The target was FK506-binding protein 2 from Emericella nidulans.

Target sequence: ASLGVETTHGVECNRKTTKGDTVKMHYRGTLAEDGSQFDASYDRGTPFKFKLGAGRVIKGWDEGLLDMCVGEKRTLTIPPEYGYGDRGIGPIPGGATLIFQTELLEIEGVPKDEL

Starting nanobody sequence: DVQLVESGGGLVQPGGSLRLSCAASGFTFSDYWMGWFRQAPGKEREFIGTINPGGDKTWYAVSEKGRFTISRDNSKNTLYLQMNSLRPEDTAVYYCARGQDMVSGWKNPYWGQGTLVTVSS

The predicted pose of the binder on its target:
Amino acid sequence: ASLGVETTHGVECNRKTTKGDTVKMHYRGTLAEDGSQFDASYDRGTPFKFKLGAGRVIKGWDEGLLDMCVGEKRTLTIPPEYGYGDRGIGPIPGGATLIFQTELLEIEGVPKDEL
Amino acid sequence: DVQLVESGGGLVQPGGSLRLSCAASGFTFSDYWMGWFRQAPGKEREFIGTINPGGDKTWYAVSEKGRFTISRDNSKNTLYLQMNSLRPEDTAVYYCARGQDMVSGWKNPYWGQGTLVTVSS
């Protein structure tokens, strides 16, 4: 199956995410099968920070969050080959399709007037 | 700064039990997925299991077969591994690990320094 990327709140901007950016995101992750939540940054109150395209996160995130404006929201539909495969991990069973609601909060080192 | 310090390892006879502890500091322990791994001599580090932030749900590697129990005490910032019916093949350095979230999985955990468990007659 292919990675699903849907812009749910669009933003016009001059500076979009690219591989190597350090970004801050809020997200909510649910299982497609039953809608149950397995993780959310909102429950911790702290945005999730990572280096995009660097293999620090599942493949669906590294590919699905490129070319994204600060303030943009996307829903990612991540088949198992872009997520945790046939093994799964913790609350994510093997073969699971994941749904992530994401919001880009910041690209580190990029002043607001360049966005 | 983040610290994870394992304790409770040692020499134990086959069939015996050990309880490992992992004292955590430098972060809000109750916000994080925690896990146990082990590394036998000459082998790659092997996942044992994980426990959610609230401590009410655990997941174990299939090979574990119910001999190990993961728990946590968020009031003491401590992760535990209860190991029963130990076998010589359980000989390994046991590592406490802090996961970041279910986006990173266990690709980039924060590792403890490890505690050696030797199972030998």

All structures and changes in binding described here were predicted computationally, and none was confirmed by measurement.

In round 1, introducing K107W into CDR3 of the starting nanobody weakened predicted binding. A flexible, positive side chain became a bulky aromatic one, but neither version could be placed reliably on the target, so contacts could not explain the loss. The starting design remained the template.

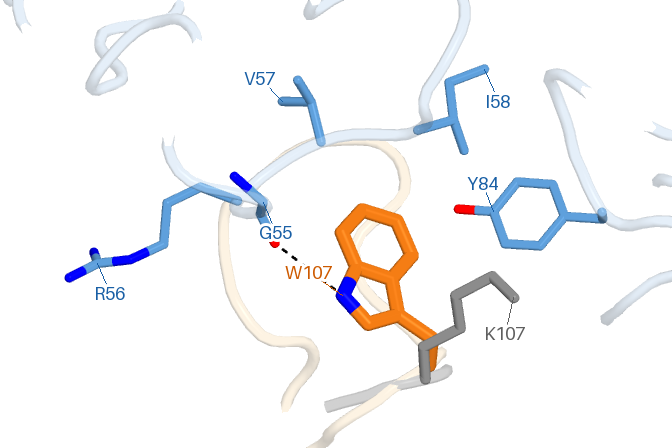
K107W is shown near target Arg56, Val57 and Tyr84, with the old binder laid onto the new pose, the old side chain gray, the new one orange and target residues blue. In every panel, a dashed line is a polar contact in that particular model; the discussion ignores those that don't recur across predictions.

Round 2 tested D101H, also in CDR3, and the computed verdict was probably destabilizing for binding. Exchanging the acid for histidine left the binding position uncertain, and the mutation was set aside.

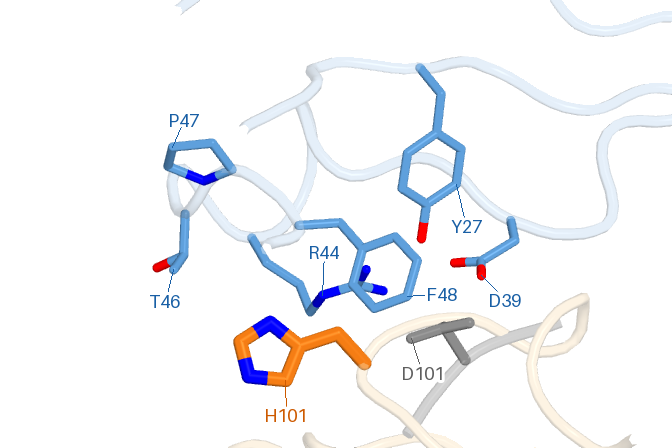
D101H is shown with target Tyr27, Asp39, Arg44 and Phe48.

The D31T/D101H/M102W/K107R form of round 3 was predicted to grip the target more tightly and became the template. The nanobody now had a defined position. Its Trp102 lay against target Phe38, Asp39, Ile89, Gly90 and Pro91, a largely nonpolar surface suited to a broad ring, and made backbone hydrogen bonds to target Asp39 and Tyr84. Binder His101 hydrogen-bonded to target Tyr27 and Arg44 and rested against Phe48.

Binder Arg107 stretched along target Arg56, Val57 and Ile58, bonding to Tyr84 and the Gly55 backbone, while Thr31 in CDR1 only grazed target Arg44. No single mutation could be credited, although D101H alone had not helped.

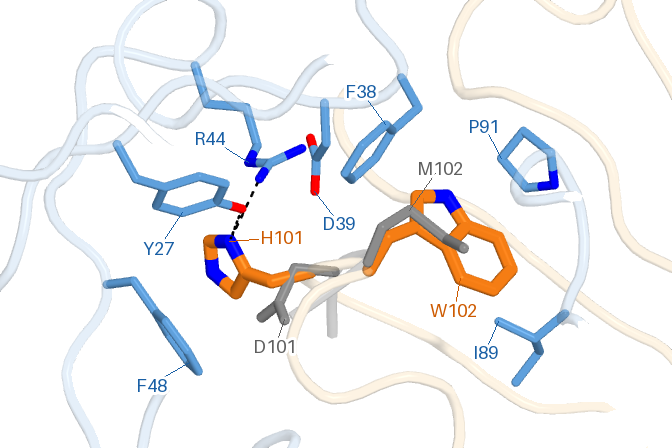
M102W and D101H are shown with target Tyr27, Phe38, Arg44 and Pro91.

In round 4, the modelled effect of W106M/N108W on binding was highly unfavorable. In the template's CDR3, Trp106 had covered target Ile89, and Asn108 had brushed target Arg56. The variant lacked a dependable placement, perhaps from losing one ring, having to accommodate another, or both.

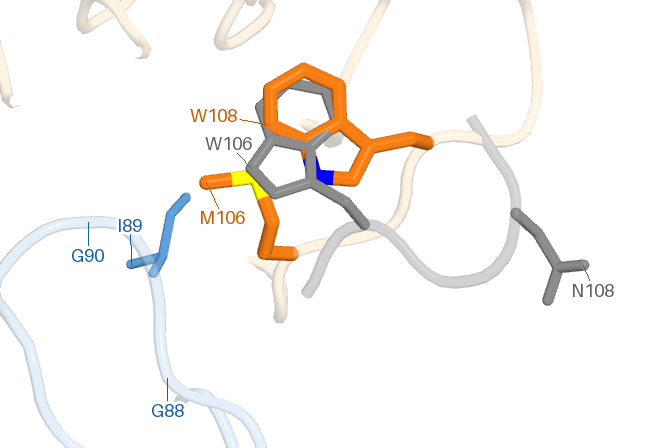
W106M/N108W is shown near target Gly88, Ile89 and Gly90, with the old binder laid onto the new pose.

In predicted binding, round 5's T31D/Q100L/H101D/W102Y was a long step backward. Binder Thr31 and Gln100 had made only glancing contact, whereas His101 and Trp102 had supplied both packing and hydrogen bonds. Replacing the latter pair was therefore a plausible reason why the complex became poorly defined.

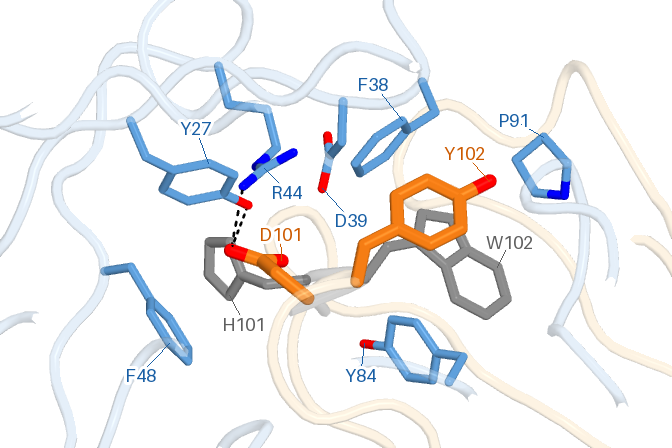
W102Y and H101D are shown with target Tyr27, Phe38, Asp39 and Arg44.

Round 6 changed the binder by H101D/W102Y alone, and computed binding was impaired, again without a reliable placement. Tyrosine offers less surface than tryptophan, and aspartate may have been unwelcome near target Phe48 and the acidic Asp39. These effects were not separated, and the round 3 template stayed.

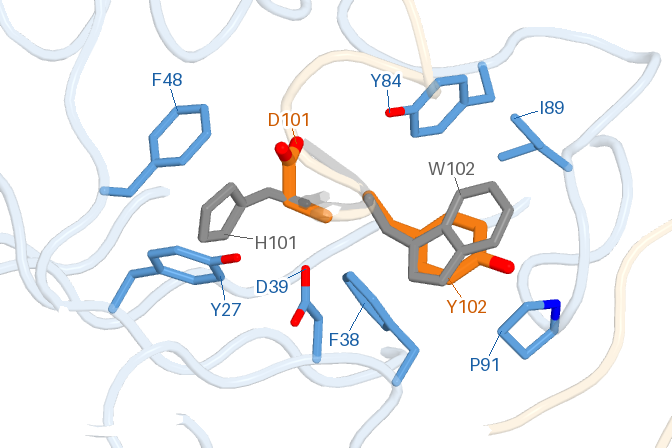
H101D/W102Y is shown with target Phe38, Asp39, Phe48 and Tyr84.

When T31D/H101D/S104G/P109A was introduced in round 7, predicted binding weakened. Binder Asp101 still met target Phe48 but lacked the histidine's hydrogen bonds to Tyr27 and Arg44. Binder Gly104, having no hydroxyl, lost the serine's bond to the target Arg56 backbone, while contacts at binder positions 31 and 109 hardly changed. Elsewhere, binder Trp106 and Arg107 lost packing, and gains such as a bond from binder Asn108 to the target Arg56 backbone apparently did not compensate.

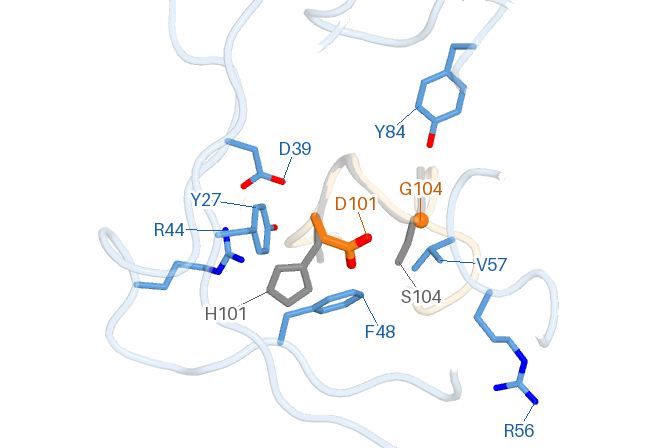
H101D and S104G are shown with target Tyr27, Arg44, Phe48 and Arg56.

The Q100K form of round 8 was expected to hold the target far less tightly. Binder Gln100 had sat at the edge of target Asp39 and Arg44, and with lysine no clear binding position emerged. Repulsion from Arg44 was one possible cause.

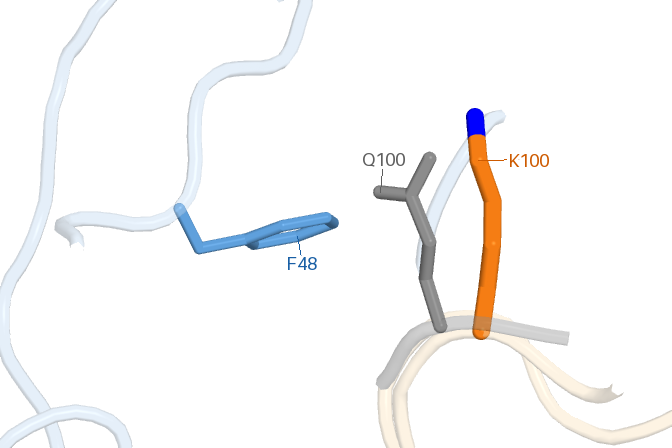
Q100K is shown with target Phe48.

Round 9 brought W33Y/Q100D, whose predicted effect was favorable, and this variant became the template. In CDR1, Trp33 had leaned on target Pro91; Tyr33 instead lay against target Asp39 and Arg44 and hydrogen-bonded to Asp43, a polar patch suited to its hydroxyl. Binder Asp100 gained a backbone hydrogen bond to target Arg44. Its negative charge may also have complemented that arginine, consistent with the lysine result, but neither mutation was tested alone.

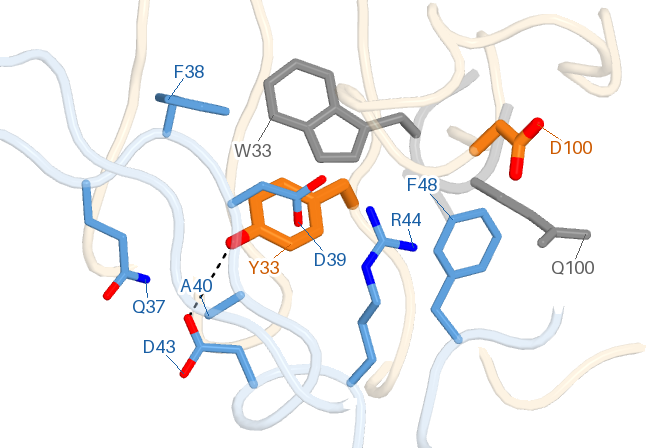
W33Y/Q100D is shown with target Asp39, Asp43 and Arg44.

In round 10, Y33W/V103Y was a major setback for modelled binding. In CDR3, Val103 had occupied a hydrophobic pocket formed by target Phe48, Val57, Ile58, Trp61 and Phe100, with its backbone bonded to target Tyr84 and the Ile58 backbone. The variant could not be positioned with confidence. Because an earlier template had accommodated Trp33, suspicion fell mainly on the larger, more polar Tyr103.

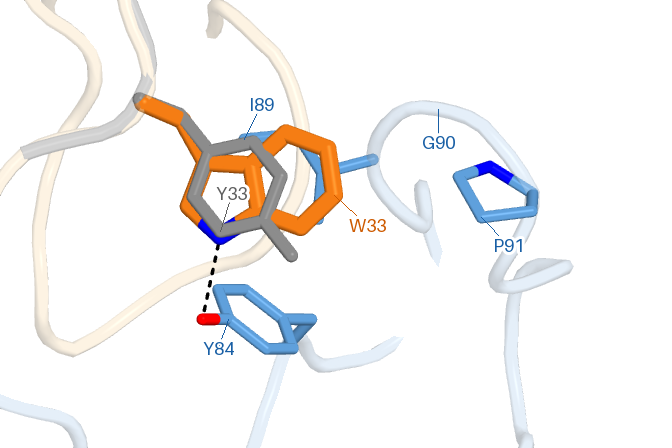
Y33W is shown near target Tyr84, Ile89 and Pro91, with the old binder laid onto the new pose.

Round 11 altered the binder by V103F, and a predicted impairment followed. Phenylalanine reached the same pocket residues as valine, but the nanobody shifted, and the backbone bonds to target Ile58 and Tyr84 gave way to bonding with Tyr27. The ring was probably too large to enter while leaving the backbone in place, so matching the pocket's hydrophobicity was not enough.

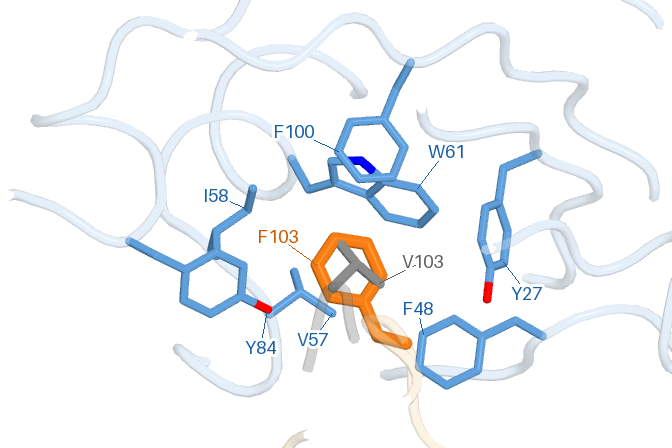
V103F is shown with target Phe48, Ile58, Trp61 and Tyr84.

Introducing T50F/V103W in round 12 greatly weakened computed binding and left the placement unresolved. Thr50 in CDR2 had contacted target Pro91, where phenylalanine may have caused crowding. Tryptophan at binder position 103 fitted the pattern of aromatic residues faring worse than valine. The round 9 template was retained.

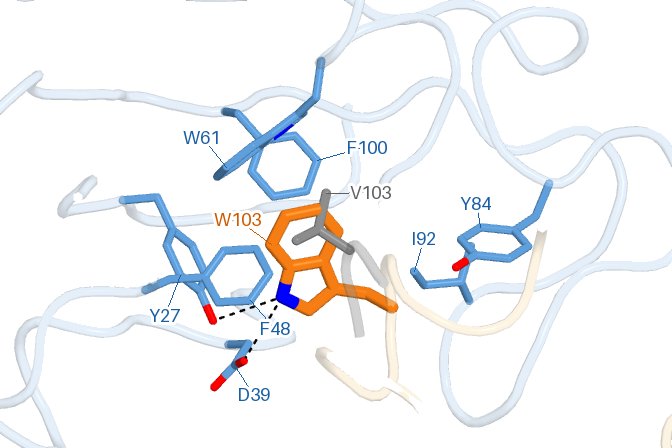
V103W is shown with target Tyr27, Phe48, Trp61 and Phe100.

The T31S/H101A form of round 13 was predicted to bind far more tightly and became the template. Binder Ala101 kept the packing against target Tyr27 and Phe48 while giving up the histidine's hydrogen bond to Tyr27. Binder Ser31 settled against target Arg44, which threonine had only skimmed, and binder Tyr32 joined it. Binder Tyr33 moved from target Asp39 and Arg44 to Pro91 and bonded to the Phe38 backbone. The smaller side chains may together have let the loops seat better, outweighing the lost hydrogen bond.

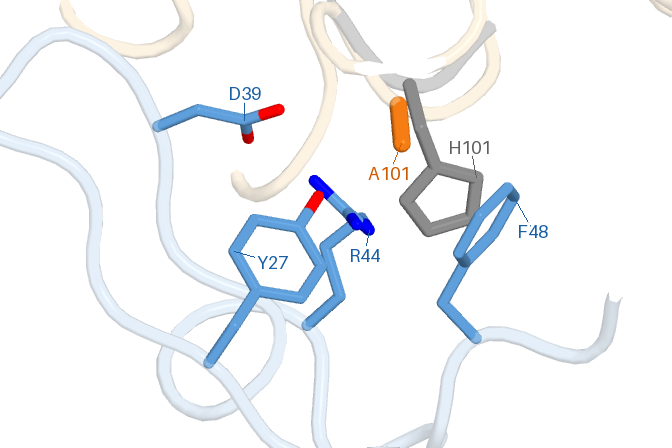
H101A is shown with target Tyr27, Asp39, Arg44 and Phe48.

Round 14 combined Y33M/W59N/W102F/S104Y, with a strongly unfavorable effect on predicted binding. Binder Tyr33, Trp102 and, from CDR2, Trp59 had all gathered around target Pro91, while binder Ser104 had touched target Phe48. Removing or shrinking those rings while enlarging residue 104 may have spoiled the fit, but the variant's structure was too uncertain to apportion blame.

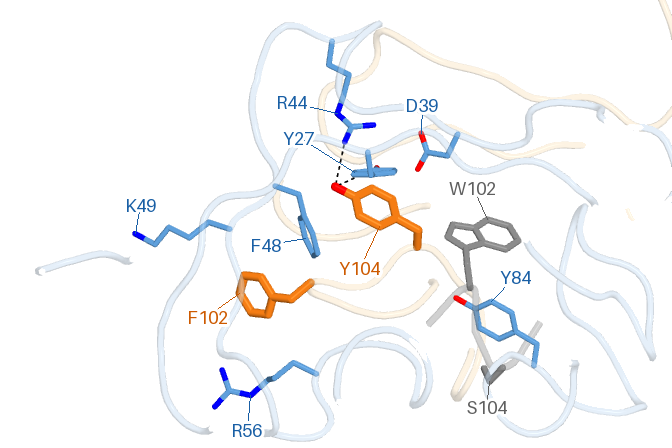
W102F and S104Y are shown near target Asp39, Phe48 and Tyr84, with the old binder laid onto the new pose.

In terms of computed binding, N108D in round 15 was a large step back from the template. Neither asparagine nor aspartate at this CDR3 position kept contact with the target. Elsewhere, binder Tyr33 changed partners, binder Ser31 left target Arg44, and binder Trp59 left target Gly90. The new charge may have disturbed the loop indirectly; direct contacts did not explain the loss.

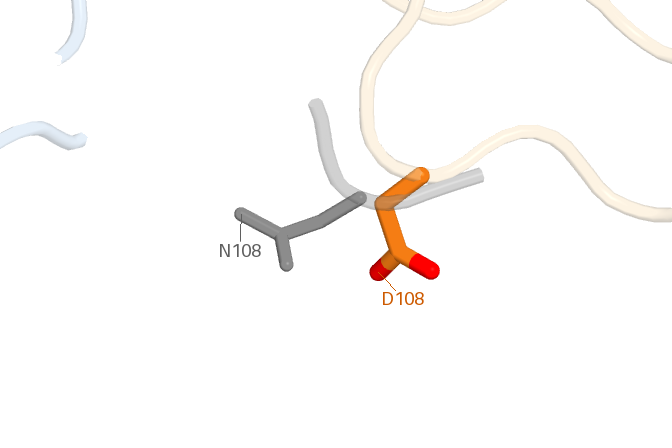
N108D is shown, with no target residue close enough to be drawn.

In round 16, the binder was changed by P109A, and predicted binding was enhanced, so the mutation was kept. Neither residue touched the target consistently, although binder Asp100 gained packing against target Phe48. Removing proline's backbone constraint may have let CDR3 adjust. The same mutation had been part of the unfavorable round 7 variant, where its companions or the different template could have masked a benefit.

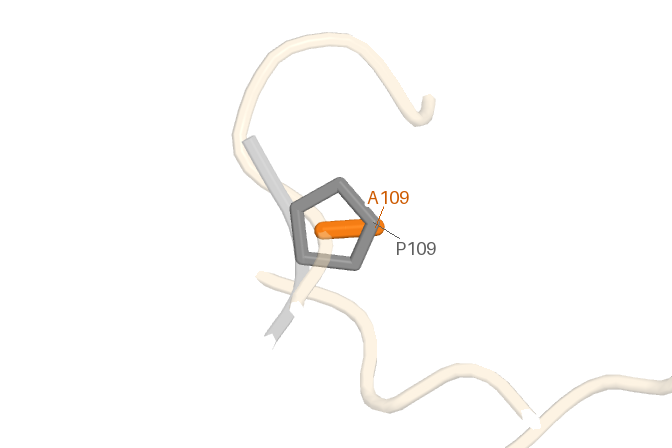
P109A is shown, with no target residue near enough to appear.

The best design carried D31S/W33Y/Q100D/D101A/M102W/K107R/P109A. It had a confidently modelled interface and was predicted to bind far better than the starting nanobody.

Final sequence: DVQLVESGGGLVQPGGSLRLSCAASGFTFSSYYMGWFRQAPGKEREFIGTINPGGDKTWYAVSEKGRFTISRDNSKNTLYLQMNSLRPEDTAVYYCARGDAWVSGWRNAYWGQGTLVTVSS

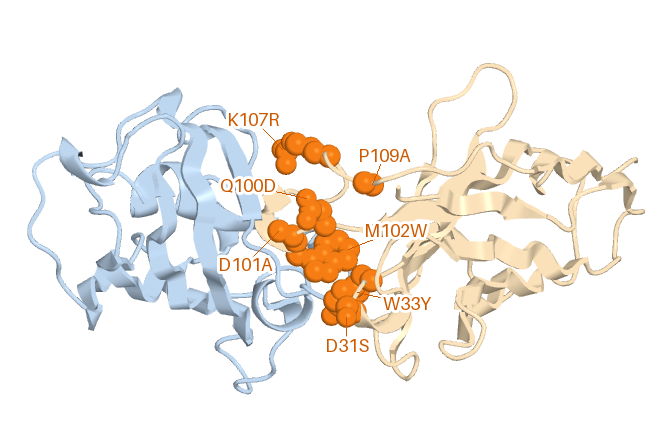
The whole final complex is shown with the target pale blue, the binder pale orange and the side chains that differ from the start as orange spheres.

Overall, the predictions favored an interface carried by CDR3. Binder position 103 called for a compact hydrophobic residue, valine, that entered the pocket while preserving backbone bonds to target Ile58 and Tyr84. Beside it, the best designs spread Trp102 across target Phe38, Asp39 and the Ile89 to Pro91 loop, supported by binder Tyr33 and Trp59. Small residues at binder positions 31 and 101, aspartate at 100 and arginine at 107 were favored in combinations, and alanine at 109 as a single change. The predictions argued against aromatic residues at 103, lysine at 100, aspartate at 108, and combinations that stripped aromatic surface from around target Pro91.